The target is an ASCH domain-containing protein from Desulfurella.

Target sequence: MIAKENLKTIICQKAQDLEVGQYLDIRSYKRNRSVLLVRLQDSYRLIENGFRKLDINLDFDGLKAILKIIERIEFPRSHTIRIYKMDNFDETKMNLKRKKL

Starting nanobody, numbered sequentially along the chain: QVQLQESGGGSVQAGGSLTLSCAASGYNLRTVLSGWFRQAPGKENEGVAAIIVEDGAPTYADSVKGRFTISRDNAKDTVYLRMNSLKPEDTAIYYCASFRRPRDSDPARAYWGQGTQVTVSS

The two are predicted to dock like this:
Amino acid sequence: MIAKENLKTIICQKAQDLEVGQYLDIRSYKRNRSVLLVRLQDSYRLIENGFRKLDINLDFDGLKAILKIIERIEFPRSHTIRIYKMDNFDETKMNLKRKKL
Amino acid sequence: QVQLQESGGGSVQAGGSLTLSCAASGYNLRTVLSGWFRQAPGKENEGVAAIIVEDGAPTYADSVKGRFTISRDNAKDTVYLRMNSLKPEDTAIYYCASFRRPRDSDPARAYWGQGTQVTVSS
Repeated sequence: MIAKENLKTIICQKAQDLEVGQYLDIRSYKRNRSVLLVRLQDSYRLIENGFRKLDINLDFDGLKAILKIIERIEFPRSHTIRIYKMDNFDETKMNLKRKKL
Repeated sequence: QVQLQESGGGSVQAGGSLTLSCAASGYNLRTVLSGWFRQAPGKENEGVAAIIVEDGAPTYADSVKGRFTISRDNAKDTVYLRMNSLKPEDTAIYYCASFRRPRDSDPARAYWGQGTQVTVSS
């Protein structure tokens, strides 16, 4: 679990360690909102599926810039945030663990 | 070729107002999110405000809430930042960003303007 004020730094660090096809699954404590960050060959695909529905391809500088905004939209209170490193992204992964409600 | 053209920067005294605008030109791409970012000397690039085109929902940095308003004219593909009650701490180069989809099936990509200087003197 990660304190929210360190979120940008930790996500950027973990994003650089991803291999192509790996992704981060970033969720609120209740796991009802998700942000996925997929490593592509020369970029990242950011998928926001919570309060808003976004699907954005960004280079690393764009990622650093948008993370502060994503934090406000999807994790508006000061909480611990869950980050999972995952293998083998595909479209079926977008709805894991948030399907039931 | 896509270009973002910023305007409206300049110098004002503390308490003043400025409105920035950023027009996208070039081929008709679908903008999904527009935003304003700023960089003060010696500091990291900071997100100031963003607006999602589909629902018009704005978000703001805490430091500007209640003072700044982001809006968008979808017909002109232009995003605005109305800045009121400016403080010396707002002094920075302001960049607009447009996250645009080349085709409906593609992820959006980030496009950046060249920046416009805002200077707030006490």

All structures and effects on binding described here were computed, and none was measured in a laboratory.

## Step 1: P107Y/R109N

P107Y/R109N was predicted to weaken binding. In CDR3, Pro107 had rested against target Asn57, while Arg109 only grazed it. The variant could not be placed reliably, leaving the cause unclear and the starting design as the incumbent.

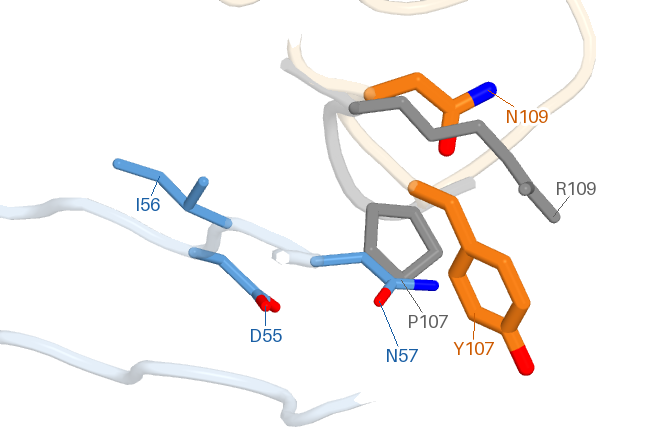
P107Y/R109N laid onto the earlier pose near target Asp55, Ile56 and Asn57, with old side chains gray, new ones orange and target residues blue. Throughout, dashed lines are the polar contacts of just the one model drawn; only those that persist from model to model count as bonds in the text.

## Step 2: I52M/F99Y

For I52M/F99Y, the calculation gave much weaker binding. Ile52 in CDR2 had contacted target Arg52 and Leu54, and Phe99 in CDR3 target Ile56 and Ile66. A hydroxyl might sit poorly between those isoleucines, but with paired mutations and no dependable pose, that remained conjecture.

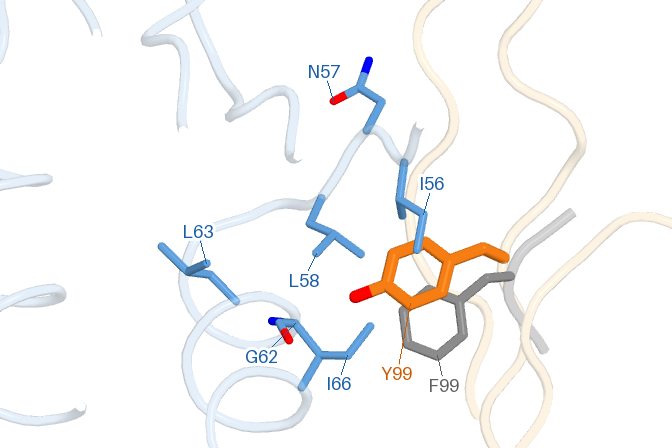
F99Y laid onto the earlier pose near target Ile56, Leu58 and Ile66.

## Step 3: R109L

Carrying R109L, the nanobody was predicted to bind less well than the incumbent. The arginine's marginal contact with target Asn57 hardly explained this, and the leucine variant found no convincing placement.

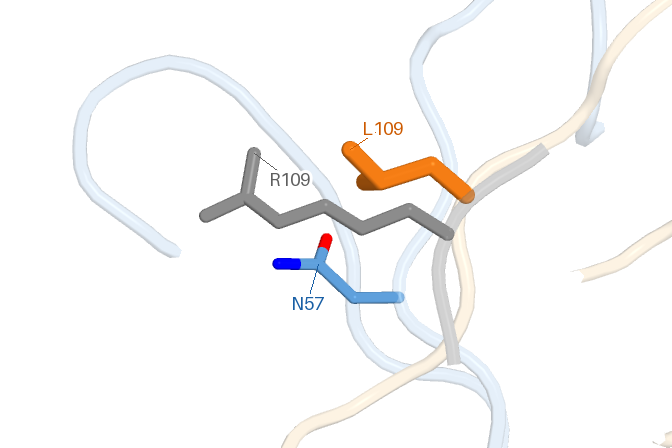
R109L near target Asn57.

## Step 4: A57L

In the modelled complex, A57L bound about as well as the incumbent. This CDR2 alanine had no consistent partner, whereas leucine lay against target Arg52 and hydrogen-bonded to it through the backbone. The added contact brought no clear benefit, and alanine stayed.

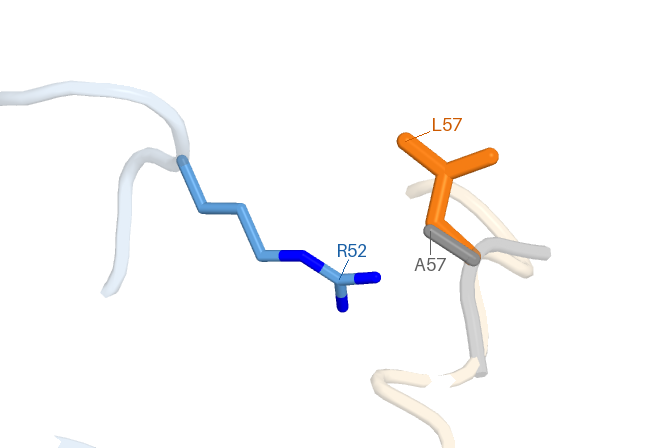
A57L beside target Arg52.

## Step 5: D55W

D55W was predicted to weaken binding sharply. Asp55 in CDR2 had only brushed target Arg52, but its negative charge may have complemented that loop residue. Tryptophan removed the charge and added bulk, and the variant had no reliable pose.

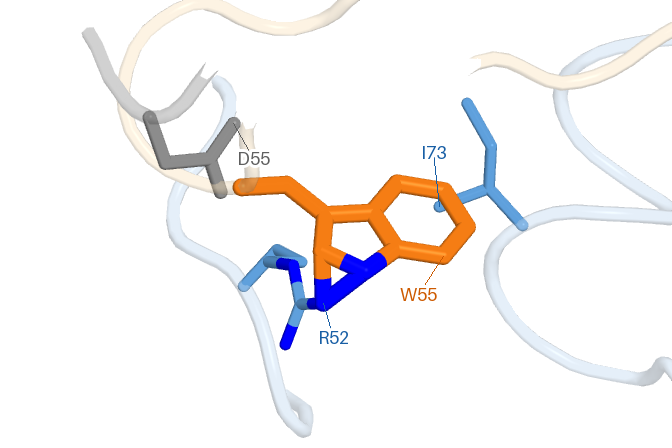
D55W near target Arg52 and Ile73.

## Step 6: I52P/A110L

Computed binding for I52P/A110L was far weaker. Proline replaced the isoleucine against target Arg52 and Leu54, and leucine enlarged a CDR3 alanine that skimmed target Asn57 and Leu58. Backbone restraint or crowding could have been responsible, but the placement was too uncertain to tell.

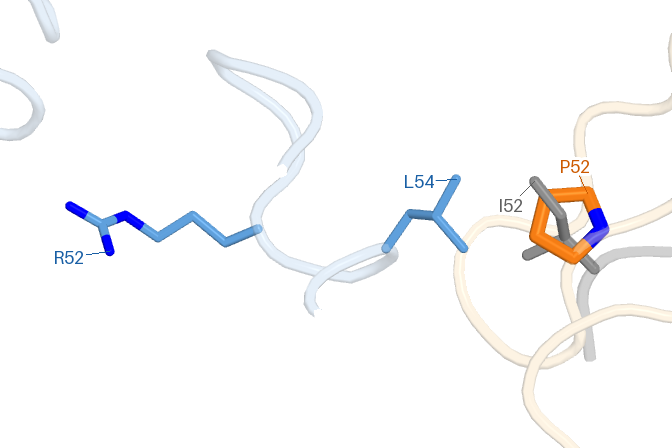
I52P near target Arg52 and Leu54.

## Step 7: A108Q

With A108Q, the nanobody was expected to bind more weakly. Ala108 in CDR3 had shared a main-chain hydrogen bond with target Asn57. Glutamine could in principle do the same, and no trustworthy pose emerged to explain the loss.

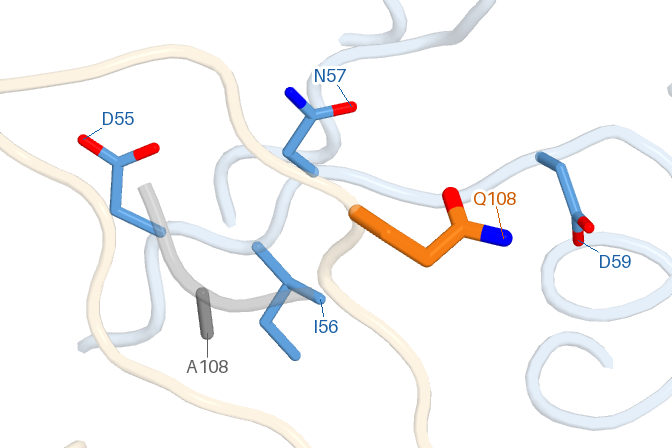
A108Q laid onto the earlier pose near target Asn57 and Asp59.

## Step 8: I52Y/A57S

In the model, I52Y/A57S bound more favorably and became the incumbent. Tyr52 kept the contacts with target Arg52 and Leu54, reached Ile73, and both touched and hydrogen-bonded to Glu48. A ring tipped with a hydroxyl plausibly suited this mix of greasy and charged surface. Ser57 hydrogen-bonded to target Arg52, so the credit could not be divided.

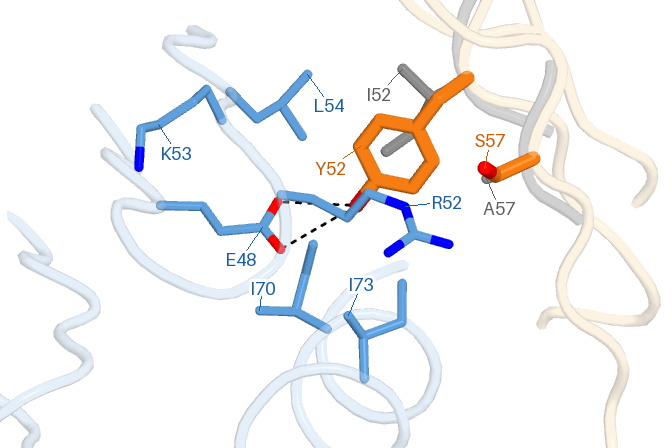
I52Y/A57S among target Glu48, Arg52, Leu54 and Ile73.

## Step 9: S34D/Y52I

S34D/Y52I was predicted to weaken binding. Restoring isoleucine gave up target Glu48 and Ile73, and the binder shifted, losing Ser57's hydrogen bond to target Arg52. That fitted a useful role for tyrosine, although Asp34 in CDR1 could have acted indirectly, despite having no regular target partner, like the serine before it.

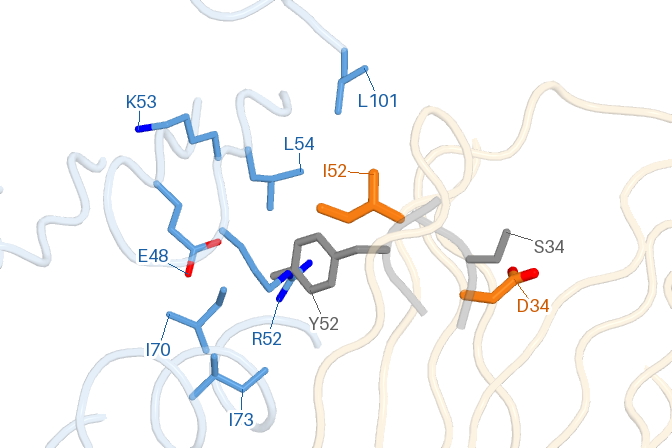
S34D/Y52I with target Glu48, Arg52, Leu54 and Ile73.

## Step 10: T59Q/R109K

The calculation gave tighter binding for T59Q/R109K, and both were kept. In CDR2, the longer Gln59 retained threonine's contact with target Ile73 and also touched and hydrogen-bonded to Arg72 on that helix. Lys109 lay against target Asp59, a reasonable neighbor for a positive charge.

The binder also moved: Leu33 reached target Ile66, Phe99 reached Gly62, and Arg100 formed a main-chain hydrogen bond with Asn57, while framework Asp62 lost its salt bridge to target Arg72. Either mutation could have driven the gain.

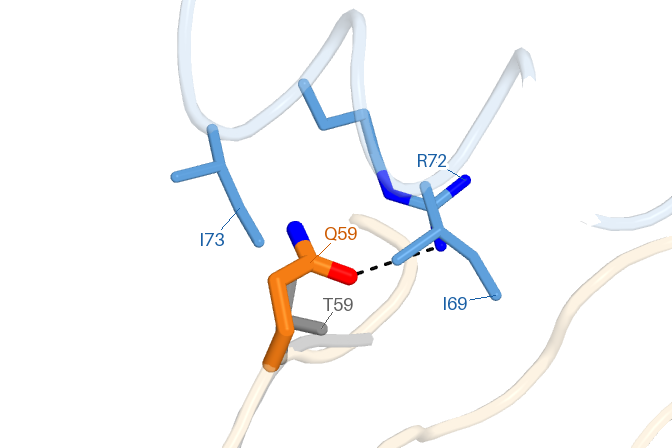
T59Q beside target Ile69, Arg72 and Ile73.

## Step 11: S57A/A108H

Carrying S57A/A108H, the nanobody was predicted to bind more strongly, and it became the incumbent. Alanine touched target Arg52 just as serine had by then. His108 preserved a main-chain hydrogen bond with target Asp59 and added hydrogen bonds to Ser43 and Asn57, lying against both. Its polar ring on these strands was the likelier source of the gain, though it was not tested alone.

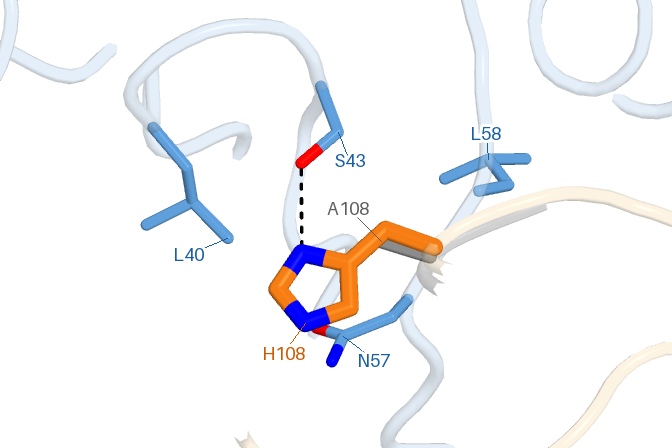
A108H near target Leu40, Ser43 and Asn57.

## Step 12: R103F

In the modelled complex, R103F bound much less favorably. Arg103 had scarcely reached target Asn57, and phenylalanine found no lasting partner. Ala110 lost its backbone hydrogen bond to target Asp59, hinting at an indirect effect on the shape of CDR3.

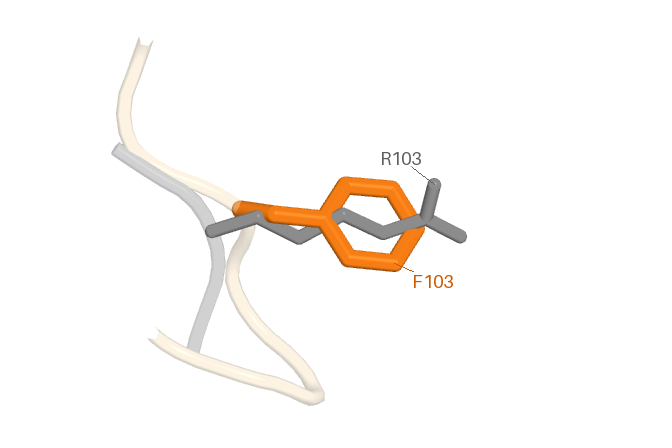
R103F, with no target residue close enough to be drawn.

## Step 13: A110V

A110V was predicted to weaken binding greatly. Valine exchanged the backbone hydrogen bond to target Asp59 for contacts with helical Asp61, Gly62 and Ala65. The binder shifted, and although framework Glu46 gained a salt bridge to target Arg72, Val32 and Leu33 left target Leu54, and Phe37 left Ala65. That displacement may have outweighed the new contacts.

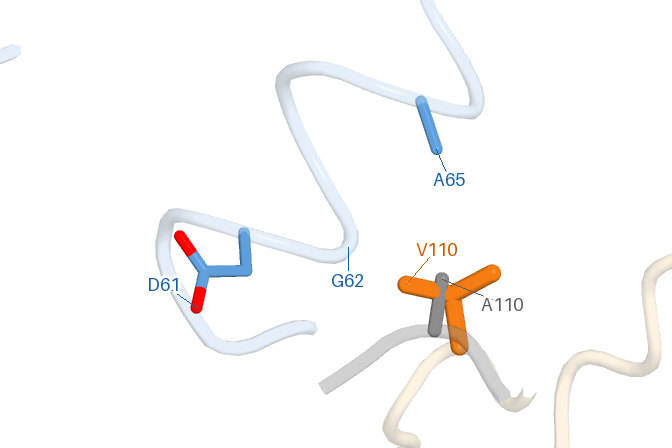
A110V near target Asp61, Gly62 and Ala65, with the old binder laid onto the new pose.

## Step 14: A50P/R100E

Computed binding for A50P/R100E was much weaker. Pro50 in CDR2 still touched target Ile69, but Glu100 lost arginine's main-chain bond with target Asn57. Tyr52 also left target Leu54, and Phe99 left Gly62. Either the charge reversal or proline's rigidity might have disturbed the loops.

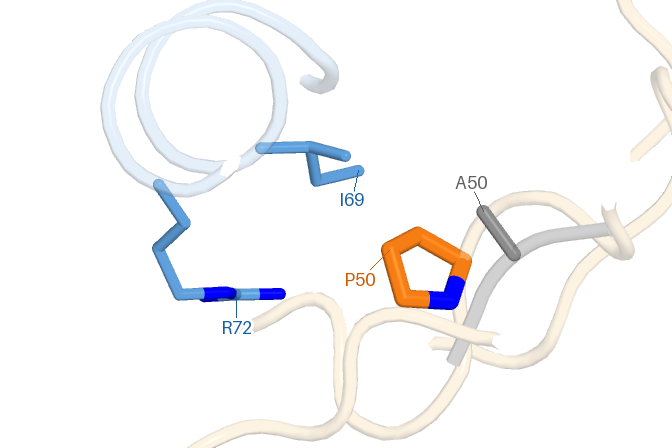
A50P near target Ile69 and Arg72.

## Step 15: P102Y

With P102Y, the nanobody was expected to bind more tightly, and the mutation was kept. Proline in CDR3 had lain over target Arg45, Asp55, Ile56 and Asn57. Tyrosine gave up Asn57 but held the others and formed a main-chain hydrogen bond with target Asp55, perhaps helped by the amide hydrogen that proline lacks. The gain came despite His108 losing its hydrogen bond to target Asn57.

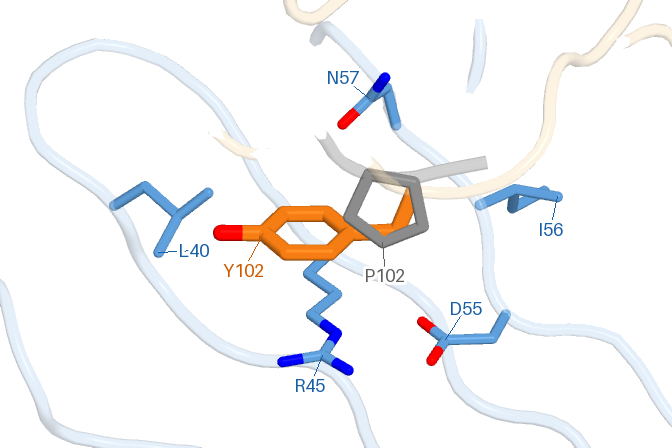
P102Y against target Arg45, Asp55, Ile56 and Asn57.

## Step 16: Q59T/A110V

In the model, Q59T/A110V bound about as well as the incumbent and was not adopted. Threonine touched target Ile73, as glutamine did at this stage. Val110 traded the bond to target Asp59 for contacts with Leu58 and Gly62, while Phe99 lost Gly62. Unlike in step 13, the pose held, suggesting that valine's cost depended on the surrounding sequence.

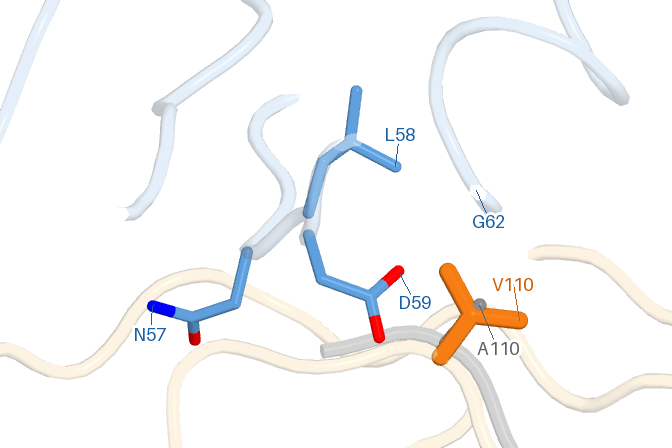
A110V near target Leu58, Asp59 and Gly62.

## Step 17: P107I/A110V

P107I/A110V was predicted to weaken binding. Ile107 reached target Ser43 and Leu58, where proline had only grazed Asn57, and Val110 swapped the bond to target Asp59 for contacts with Gly62 and Ala65. The binder shifted, pulling Val32 and Leu33 off target Leu54 and Phe99 off Ile56, a plausible source of the loss.

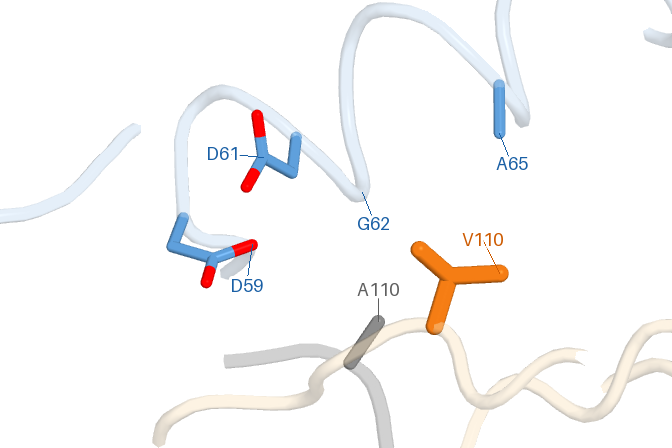
A110V near target Asp59, Gly62 and Ala65.

## Step 18: L33V

The calculation gave weaker binding for L33V. Leu33 in CDR1 had spanned target Leu54 on a strand and Ile66 on the helix. Valine kept only Leu54, apparently being too short to bridge this hydrophobic patch.

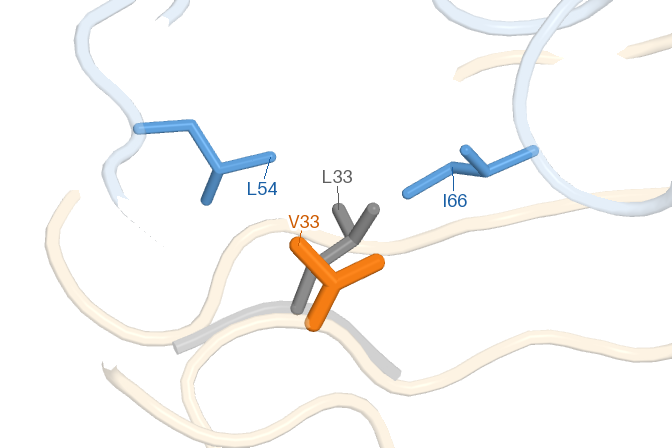
L33V with target Leu54 and Ile66.

## Step 19: P107I

Carrying P107I alone, the nanobody was predicted to bind less well. Isoleucine again reached target Ser43 and Leu58, and the pose again shifted. Leu33 left target Leu54, Phe37 left Ala65, and the binder's Asp55 lost its salt bridge with target Arg52. Although proline hardly touched the target, it may have held CDR3 in a useful shape.

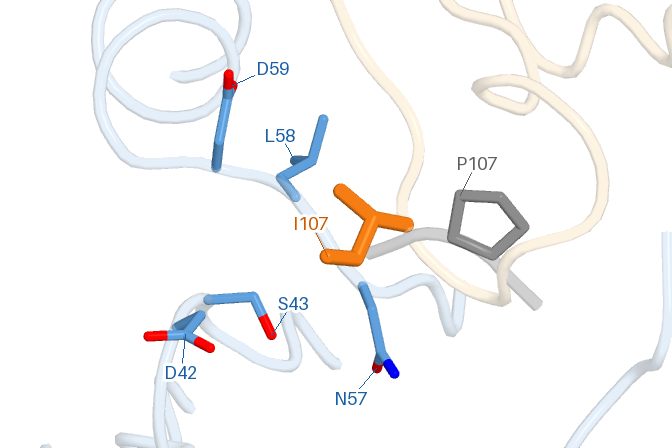
P107I near target Ser43, Asn57 and Leu58.

## What the target wants

The best design came from step 15 and carried I52Y/T59Q/P102Y/A108H/R109K. It was predicted to bind far better than the start, with a confidently modelled interface.

Final sequence: QVQLQESGGGSVQAGGSLTLSCAASGYNLRTVLSGWFRQAPGKENEGVAAIYVEDGAPQYADSVKGRFTISRDNAKDTVYLRMNSLKPEDTAIYYCASFRRYRDSDPHKAYWGQGTQVTVSS

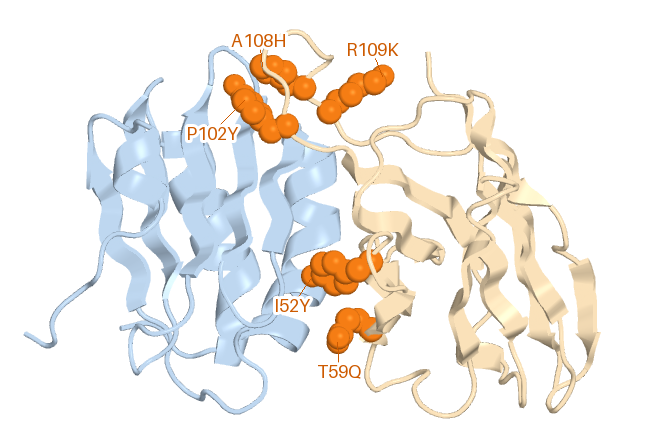
The whole final complex, with the target pale blue, the binder pale orange and side chains that differ from the start as orange spheres.

The predictions favored hydrophobic cover for the target's helix and neighboring strand. The binder's Leu33 bridged Leu54 and Ile66, Phe99 covered Ile56, Leu58, Gly62 and Ile66, and Phe37, Ala50 and Trp112 lay over Ala65 and Ile69.

Around that core, they favored polar rings: Tyr52 toward target Glu48, Tyr102 over Arg45, and His108 at Ser43. CDR3 supplied backbone hydrogen bonds, from Arg100 to target Asn57, Tyr102 to target Asp55, and His108 and Ala110 to target Asp59. The binder's Asp55 faced target Arg52, and Lys109 lay by target Asp59, pairing opposite charges. Binder positions 57 and 59 appeared more tolerant.

The predictions argued against shortening Leu33, replacing the binder's Asp55 or Arg103 with the aromatics tried, and putting leucine at 109 or isoleucine at 107. Alanine was the safer choice at 110. Added contacts did not pay when they came with a shift away from target Leu54.